Target, a PEP-CTERM protein-sorting domain-containing protein from Cyanophyceae: MSKKLTVSTIALLGAFVATYPAQAALVQNVSLLDLVNSGTVAGSTGTLTRTATGIASTVSTSNLSPGAAYTMWWVIFNNPEFCVGGCGEDDFSNPTVNASVFFADGEVIGSNGLGNFSAQVGIGQLPNPNQVELGNGLFNPLTAEVWNVVRDHGPASSDPALLQAQLTTFNGGCTLTPGDGLFPCRDEQLAVFSTPVPEPSVSVGLVVLGTLGILSRFQRSKN

Starting design, a 65-residue minibinder: DYLEERFGGLPEKELEERLLAFRQEVEAEIEREVGDPDEQQILILAVRKEIKAFLAEVRERRRRQ

In silico complex, binder last:
């Protein structure tokens, strides 16, 4: 009778202690941007955790197409300081920025339109080559600008091979040529995790709202 | 006109350096001054759009010269 209790208690404790780094993680939370209707998706949350060795993301969102297959993608700008006007698709061709785009997660959305995506990636890790759209992966986990893109692949197919493509590749089930009868896949939502910025060191009368107020001054100076 | 007046005459390397510094300062002020995180994000993206449009316009103008 005493042997039963001893075996079940000891075996579980030893496996979990050795796997976690002791270093602090950076955690960022953002709302998802709605790329179809503008603004943010109400009640949505993207969470990015950064460590010295990698990143992990969770996305909890809504207003997705019921019954559709969705993918989530990493878009990583490893050296975002070279995105002069802020990082975007026009920076993909700049090798100094060292951008990368690759698969993160896939999910079929239920009748309530809710999505829950999660993924993690370490330095230099890539998925299968057919899941990499650009670049060589993550190299600056603590400072990279990171996006999660939520992409609609249309109604989830009853054909298992097509469904797998819809959930795991950028163009699975998507229109490749006009008139091929496939779904016009699109990016629908976006989480932007900017570099944690350093403290401002100089303030030479710069006005944060000046972008809007400065435009008003341009109009006044013309009169 | 503000971006043109302040930055439009700068050589390409100095233009990029000064625009990057300006963008980072404006974004830091938005993060400090705007309490709503959703409004922060929208304003930061608007600033980036304005700066990108300006930079593209300057480069196209110089390419034609």

The site centred on a glycine-rich target loop, Cys83 to Gly88, which offered mostly backbone, with the acidic Asp90, Asp91 and Glu145 nearby. It also included a patch around target Ser31, Leu33 and Thr40, and a stretch running from Glu199 into a greasy C-terminal helix. The binder met it mainly with its second and third helices. All structures and binding effects here were inferred by computation, not observed in experiments.

The first mutant was p.Glu16Arg + p.Glu25Gln. Predicted affinity: a decline from the starting design. Binder Glu16 had rested against target Val84, while Glu25 only brushed target Val202. The mutant could not be placed reliably, so its contacts were unknown. Both swaps removed negative charge, but neither could be singled out.

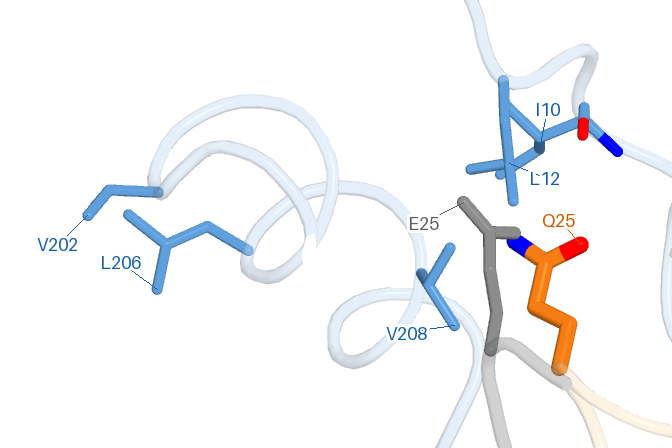
The p.Glu25Gln swap near target Val202, Leu206 and Val208, with the old side chain gray, the new one orange and target residues blue. Only one of the repeated predictions is pictured each time, with dashes for its possible hydrogen bonds; only those that persist from model to model count as bonds in the text.

Once p.Arg23Lys was made, the binder was expected to grip far more loosely than the current lead, still the starting design. Binder Arg23 had hydrogen-bonded to the backbone of target Cys83 and Val84 and lain against Gly85 and Gly86. Lysine gave no dependable pose. It kept the charge, which suggested that arginine's flat, multi-donor guanidinium group was what suited this exposed backbone.

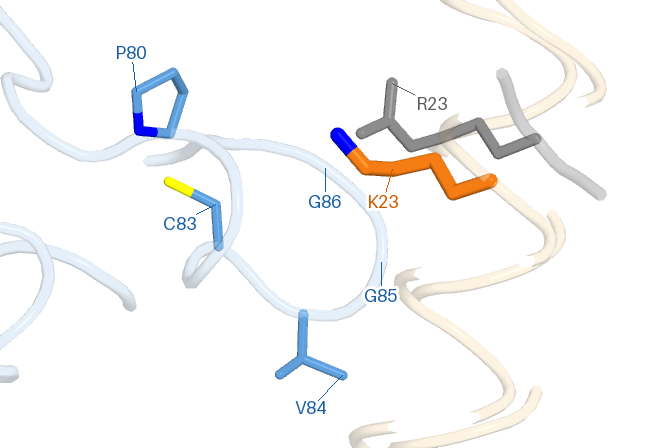
The p.Arg23Lys swap beside target Cys83, Val84, Gly85 and Gly86.

All told, p.Glu29Gln + p.Glu33Arg was predicted to bind much more weakly than the current lead. In the binder's second helix, Glu29 had grazed target Ser203 and Leu206, and Glu33 had no lasting partner. The mutant's position was uncertain, and such faint starting contacts did not explain the drop.

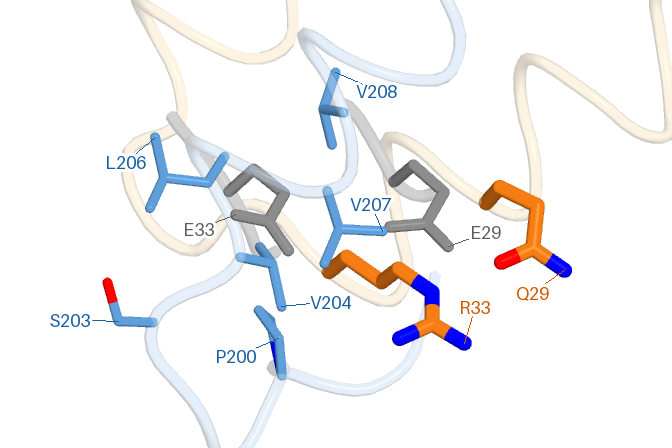
The p.Glu29Gln and p.Glu33Arg swaps near target Ser203, Val204 and Leu206.

Relative to the current lead, p.Arg32Gln + p.Asp38Ser weakened the modelled association. Binder Arg32 had hardly reached target Pro200, but Asp38, early in the third helix, had hydrogen-bonded to target Ser31 and Thr40. No trustworthy pose emerged. A carboxylate is a good acceptor for such hydroxyls, so losing it was a plausible cause, although the companion swap could have contributed.

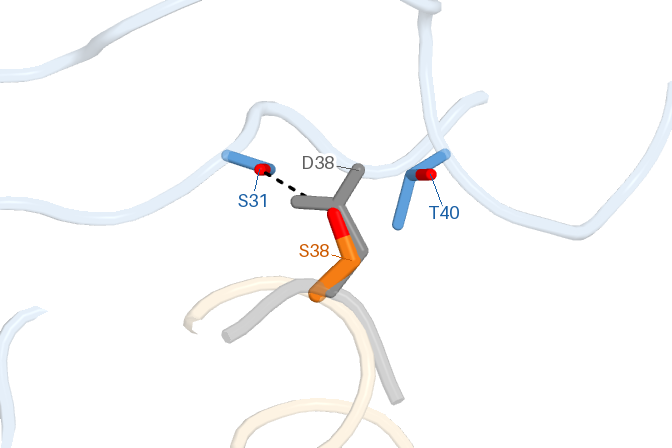
The p.Asp38Ser swap beside target Ser31 and Thr40.

Model output for p.Leu19Ile + p.Leu45Tyr: improved binding over the current lead. Binder Ile19 settled against target Val84, which leucine had only skimmed, whereas Tyr45 touched target Leu33 more lightly than Leu45 had. Elsewhere, binder Tyr2 met target Thr211 and binder Val26 met target Leu209. Better seating along the greasy helix may have helped, but the credit could not be divided. Both swaps were carried forward.

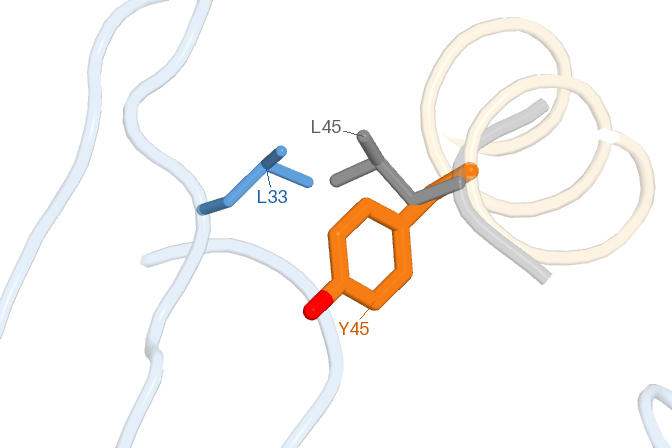
The p.Leu45Tyr swap beside target Leu33.

Here's what p.Ile42Val did to the current lead: it raised predicted affinity. Ile42, in the binder's third helix, had touched target Gly39, Thr40 and Phe218. Valine, one carbon smaller, kept Gly39 and Phe218 and let go of Thr40. My inference is that the space was tight and suited a smaller branched hydrophobe. The swap was kept.

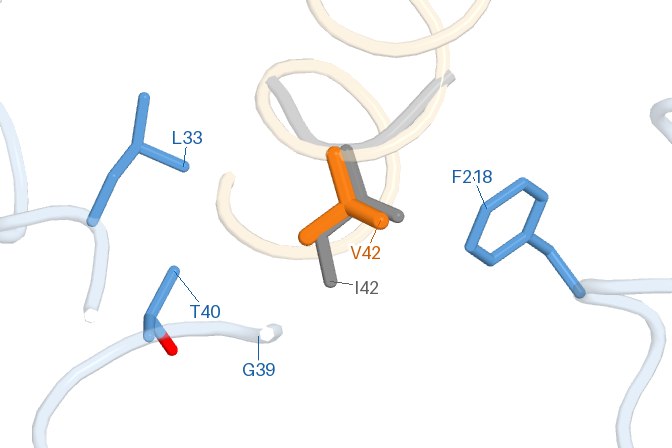
The p.Ile42Val swap among target Leu33, Gly39, Thr40 and Phe218.

For p.Glu25Val + p.Asp38Glu, computed affinity fell below that of the current lead. Binder Glu25 had by then been leaning on target Val204, which the shorter valine scarcely reached. Glu38 preserved the hydrogen bonds to target Ser31 and Thr40, and binder Glu29 and Gln41 even gained contacts. Lost reach at 25 or an overlong acid at 38 might have outweighed those gains, but the contacts did not settle it.

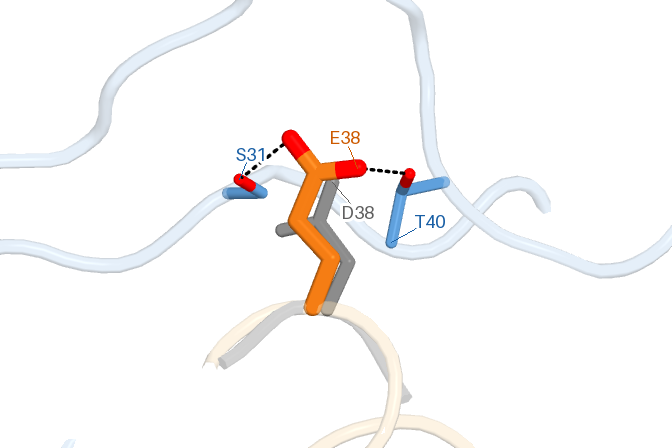
The p.Asp38Glu swap beside target Ser31 and Thr40.

With p.Ile19Met + p.Gln41Ile, the binder was expected to hold on far less tightly than the current lead. Binder Ile19 had sat against target Val84, and Gln41 had hydrogen-bonded to the backbone of target Ser31. The mutant could not be docked with confidence. Isoleucine's side chain cannot make that bond, and methionine is floppier than the residue it replaced, so either swap could have hurt.

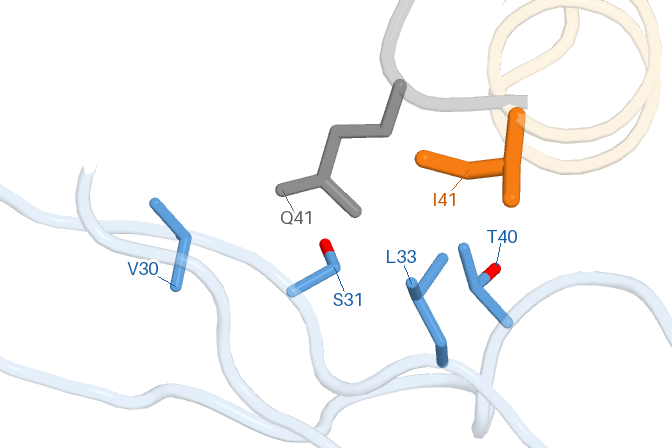
The p.Gln41Ile swap near target Val30, Ser31, Leu33 and Thr40.

The p.Arg23Gln mutant was predicted to bind far more weakly than the current lead. Binder Gln23 hydrogen-bonded to the backbone of target Gly85, giving up arginine's bonds to Cys83 and Val84 and its contact with Gly86. Binder Glu16 and Ile19 left target Val84, and Asp38 lost its bond to target Thr40. New contacts from binder Leu20, Gln41 and Lys52 apparently did not compensate. Together with the lysine result, this suggested that neither charge nor hydrogen bonding alone could stand in for arginine.

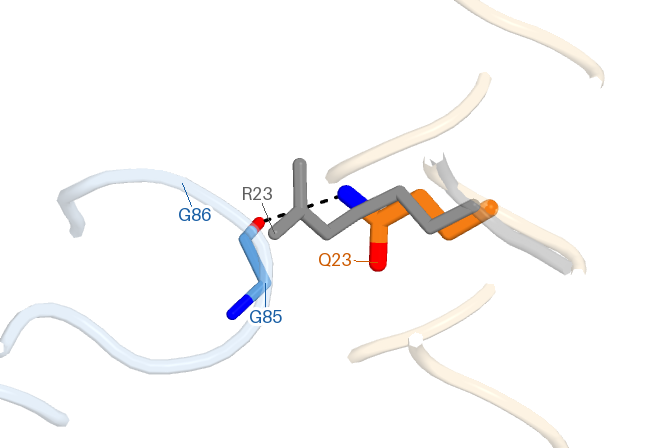
The p.Arg23Gln swap beside target Gly85 and Gly86, with the old binder laid onto the new pose.

Against the current lead, p.Glu33Thr + p.Asp36Tyr greatly weakened the modelled association. Binder Glu33 had been resting on target Leu206, which the shorter threonine only grazed. Position 36, in a binder loop, had no stable partner either way. Binder Asp38 again lost its bond to target Thr40, while Leu20 and Gln41 gained contacts. The loop swap may have disturbed the start of the third helix, though it was not tested alone.

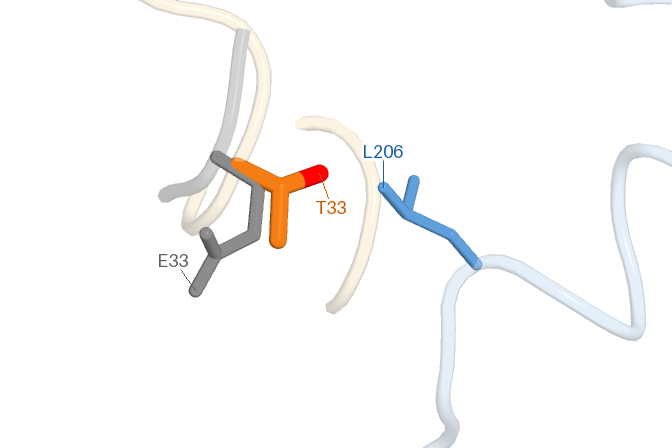
The p.Glu33Thr swap beside target Leu206.

Model output for p.Glu25Leu + p.Asp38Thr: severely impaired binding compared with the current lead. The swaps replaced the binder residues that lay against target Val204 and bonded to target Ser31 and Thr40, and no reliable pose remained. Threonine, like serine, offered a hydroxyl in place of a carboxylate, but again it did not come alone.

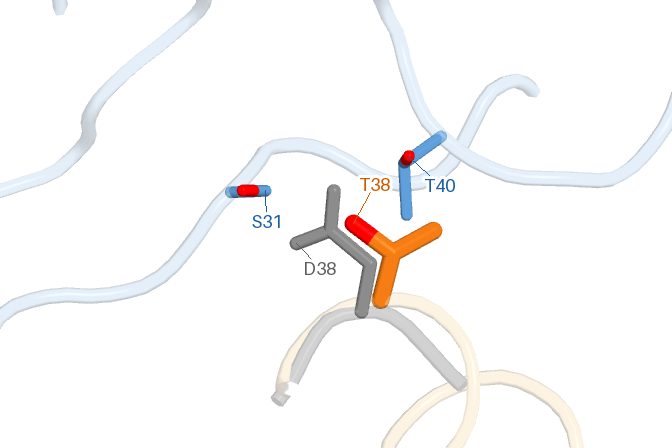
The p.Asp38Thr swap near target Ser31 and Thr40, with the mutant laid onto the earlier design's pose.

Here's what p.Leu20Ser + p.Gln24Arg did: it lifted predicted affinity above that of the current lead. Binder Leu20 had only skimmed target Glu81, Cys83 and Val84, whereas Ser20 hydrogen-bonded to the backbone of Gly85. Binder Arg24 reached target Glu199, where glutamine had lacked a partner. A small hydroxyl suits exposed backbone and a long cation suits an acid, so both may have helped.

The loop contacts also rearranged. Binder Lys52 bonded to the backbone of target Val84 and Leu55 settled against that residue, while Ile19 loosened and Arg23 lost its bonds to Cys83 and Val84. Those particular arginine bonds therefore seemed dispensable in this setting. Both swaps were carried forward.

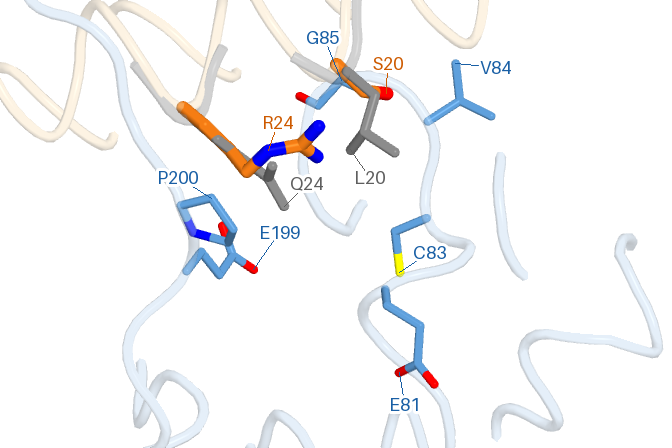
The p.Leu20Ser and p.Gln24Arg swaps near target Val84, Gly85 and Glu199.

Predicted affinity for p.Glu16Asp + p.Val26Ile: no real departure from the current lead. Binder Asp16 still lay against target Val84. Ile26 traded valine's firm contact with target Leu209 for glancing ones with Val204, Val208, Leu209 and Leu212, and binder Glu50 lost its salt bridge to target Arg217. The extra bulk brought no evident benefit, and neither swap was kept.

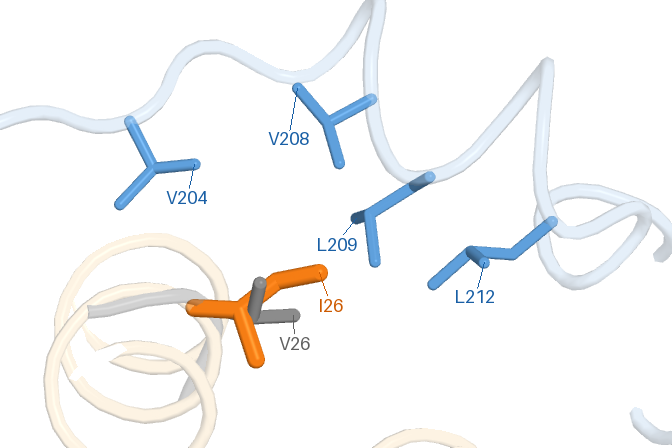
The p.Val26Ile swap among target Val204, Val208, Leu209 and Leu212.

Once p.Glu29His + p.Asp38Tyr was made, the expected grip was far looser than the current lead's. Binder Glu29 had lain against target Gly205, and Asp38 had bonded to target Ser31 and Thr40. The mutant's placement was unreliable. Rings may have been too bulky for either close approach, and both swaps also removed an acid.

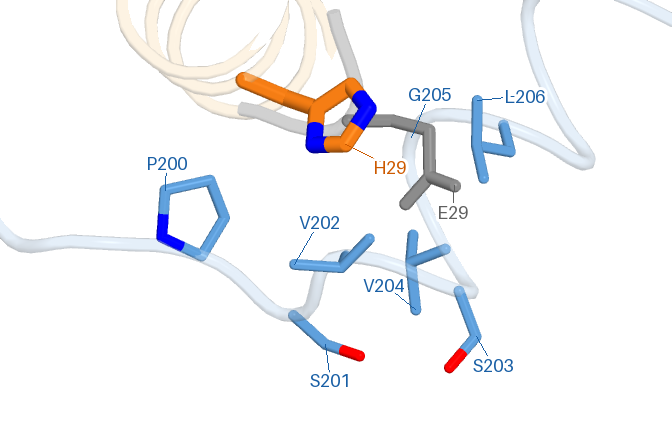
The p.Glu29His swap along target Pro200 to Leu206.

All told, p.Glu16Gln + p.Ile19Leu was computed to bind much more weakly than the current lead. Binder Glu16 had rested on target Val84, with Ile19 lightly touching Val84 and Gly85. No dependable pose was found, and the old contacts did not explain so large an effect. Position 16 may prefer an acid, since the aspartate mutant held level while the arginine and glutamine mutants fell, but each carried a second swap.

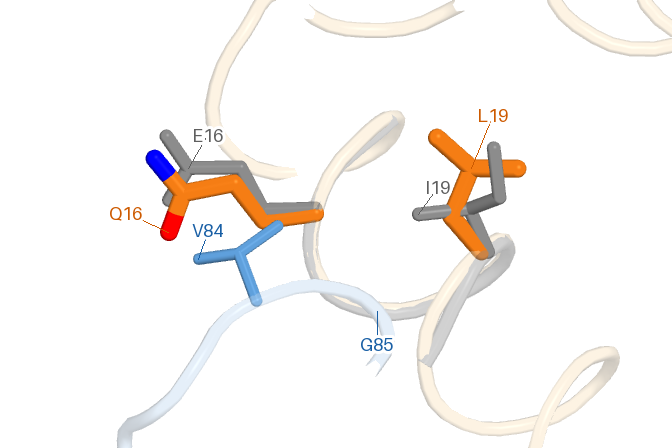
The p.Glu16Gln and p.Ile19Leu swaps near target Val84 and Gly85, with the mutant laid onto the earlier design's pose.

Relative to the current lead, p.Arg24Lys + p.Glu25Phe sharply weakened the predicted association. Binder Arg24 had touched target Glu199, and Glu25 had touched target Val202 and Val204. Neither replacement held a partner. Binder Ser20 lost its bond to target Gly85, and Tyr2 and Phe22 lost contacts with the greasy helix, although Arg23 and Arg48 gained some at the loop. The binder seemed to have shifted, and the aromatic ring gained nothing from those valines.

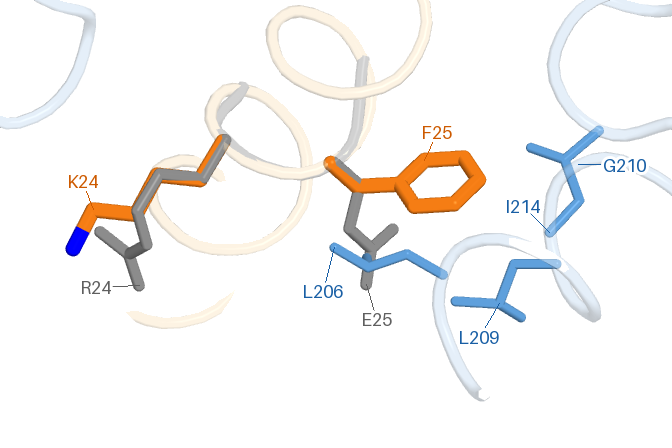
The p.Glu25Phe and p.Arg24Lys swaps with target Leu206, Leu209, Gly210 and Ile214, with the old binder laid onto the new pose.

Model output for p.Glu39Ile + p.Leu55Met: much poorer binding than the current lead. In the binder's third helix, Glu39 had lain against target Phe218 and formed a salt bridge with Lys222, while Leu55 had covered target Val84. The mutant could not be positioned reliably. Isoleucine cannot form that bridge, and methionine might have fitted the valine less snugly.

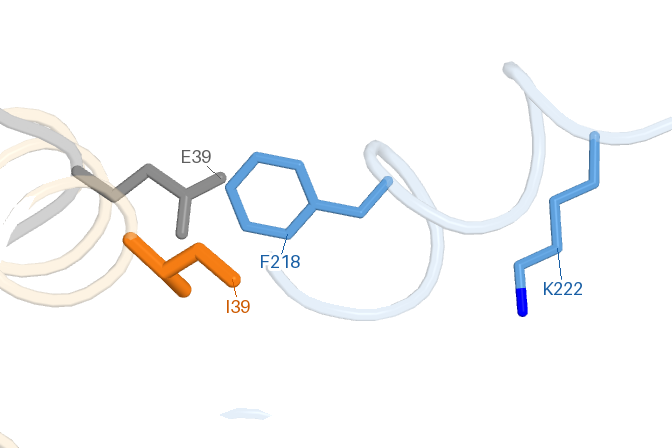
The p.Glu39Ile swap beside target Phe218 and Lys222.

Here's what p.Ile44Lys did to the current lead: it raised predicted affinity. Neither residue at this third-helix position kept any contact with the target, so direct contacts did not explain the gain. Lysine may have favored the helix or added helpful long-range charge. The swap was kept.

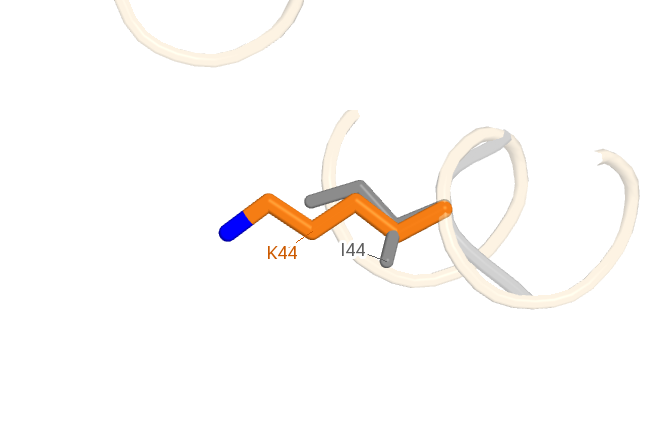
The p.Ile44Lys swap, with no target residue close enough to be drawn.

That mutant was the best overall, with a confidently modelled interface and far better predicted binding than the start. It carried p.Leu19Ile + p.Leu20Ser + p.Gln24Arg + p.Ile42Val + p.Ile44Lys + p.Leu45Tyr.

Final design: DYLEERFGGLPEKELEERISAFRREVEAEIEREVGDPDEQQVLKYAVRKEIKAFLAEVRERRRRQ

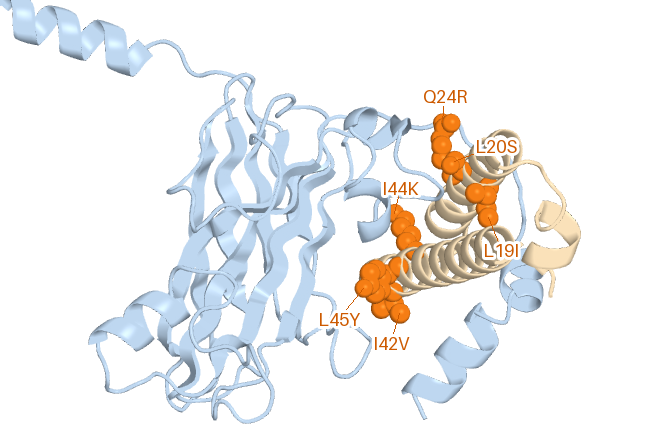
The whole final complex, target pale blue and binder pale orange, with side chains that differ from the start as orange spheres.

At the target's glycine-rich loop, the predictions favored binder Arg23 against Gly85 and Gly86, a small hydrogen-bonding residue at 20, and Leu55 and an acid at 16 beside Val84. The target's acids were met by cations in the final model: binder Arg24 at Glu199, Arg48 at Glu145, Lys52 at Asp90 and Asp91, and Arg59 at Asp90.

At the target's Ser31 patch, they favored hydrogen bonds from binder Asp38 and Gln41 and a compact hydrophobe at 42, with Tyr45 ending up against target Leu33, Leu35 and Leu190. The greasy helix was covered by nonpolar binder residues, including Tyr2, Phe22, Val26, Ile30 and Leu43, while binder Glu39 and Glu50 paired with target Lys222 and Arg217. Off the interface, lysine was preferred to isoleucine at binder 44.

The predictions argued most clearly against replacing binder Arg23, even with lysine. They also disfavored every mutant that changed binder Glu25, Glu29, Glu33, Asp38 or Glu39, though those swaps always came in pairs, so the case for keeping each individual acid was less certain.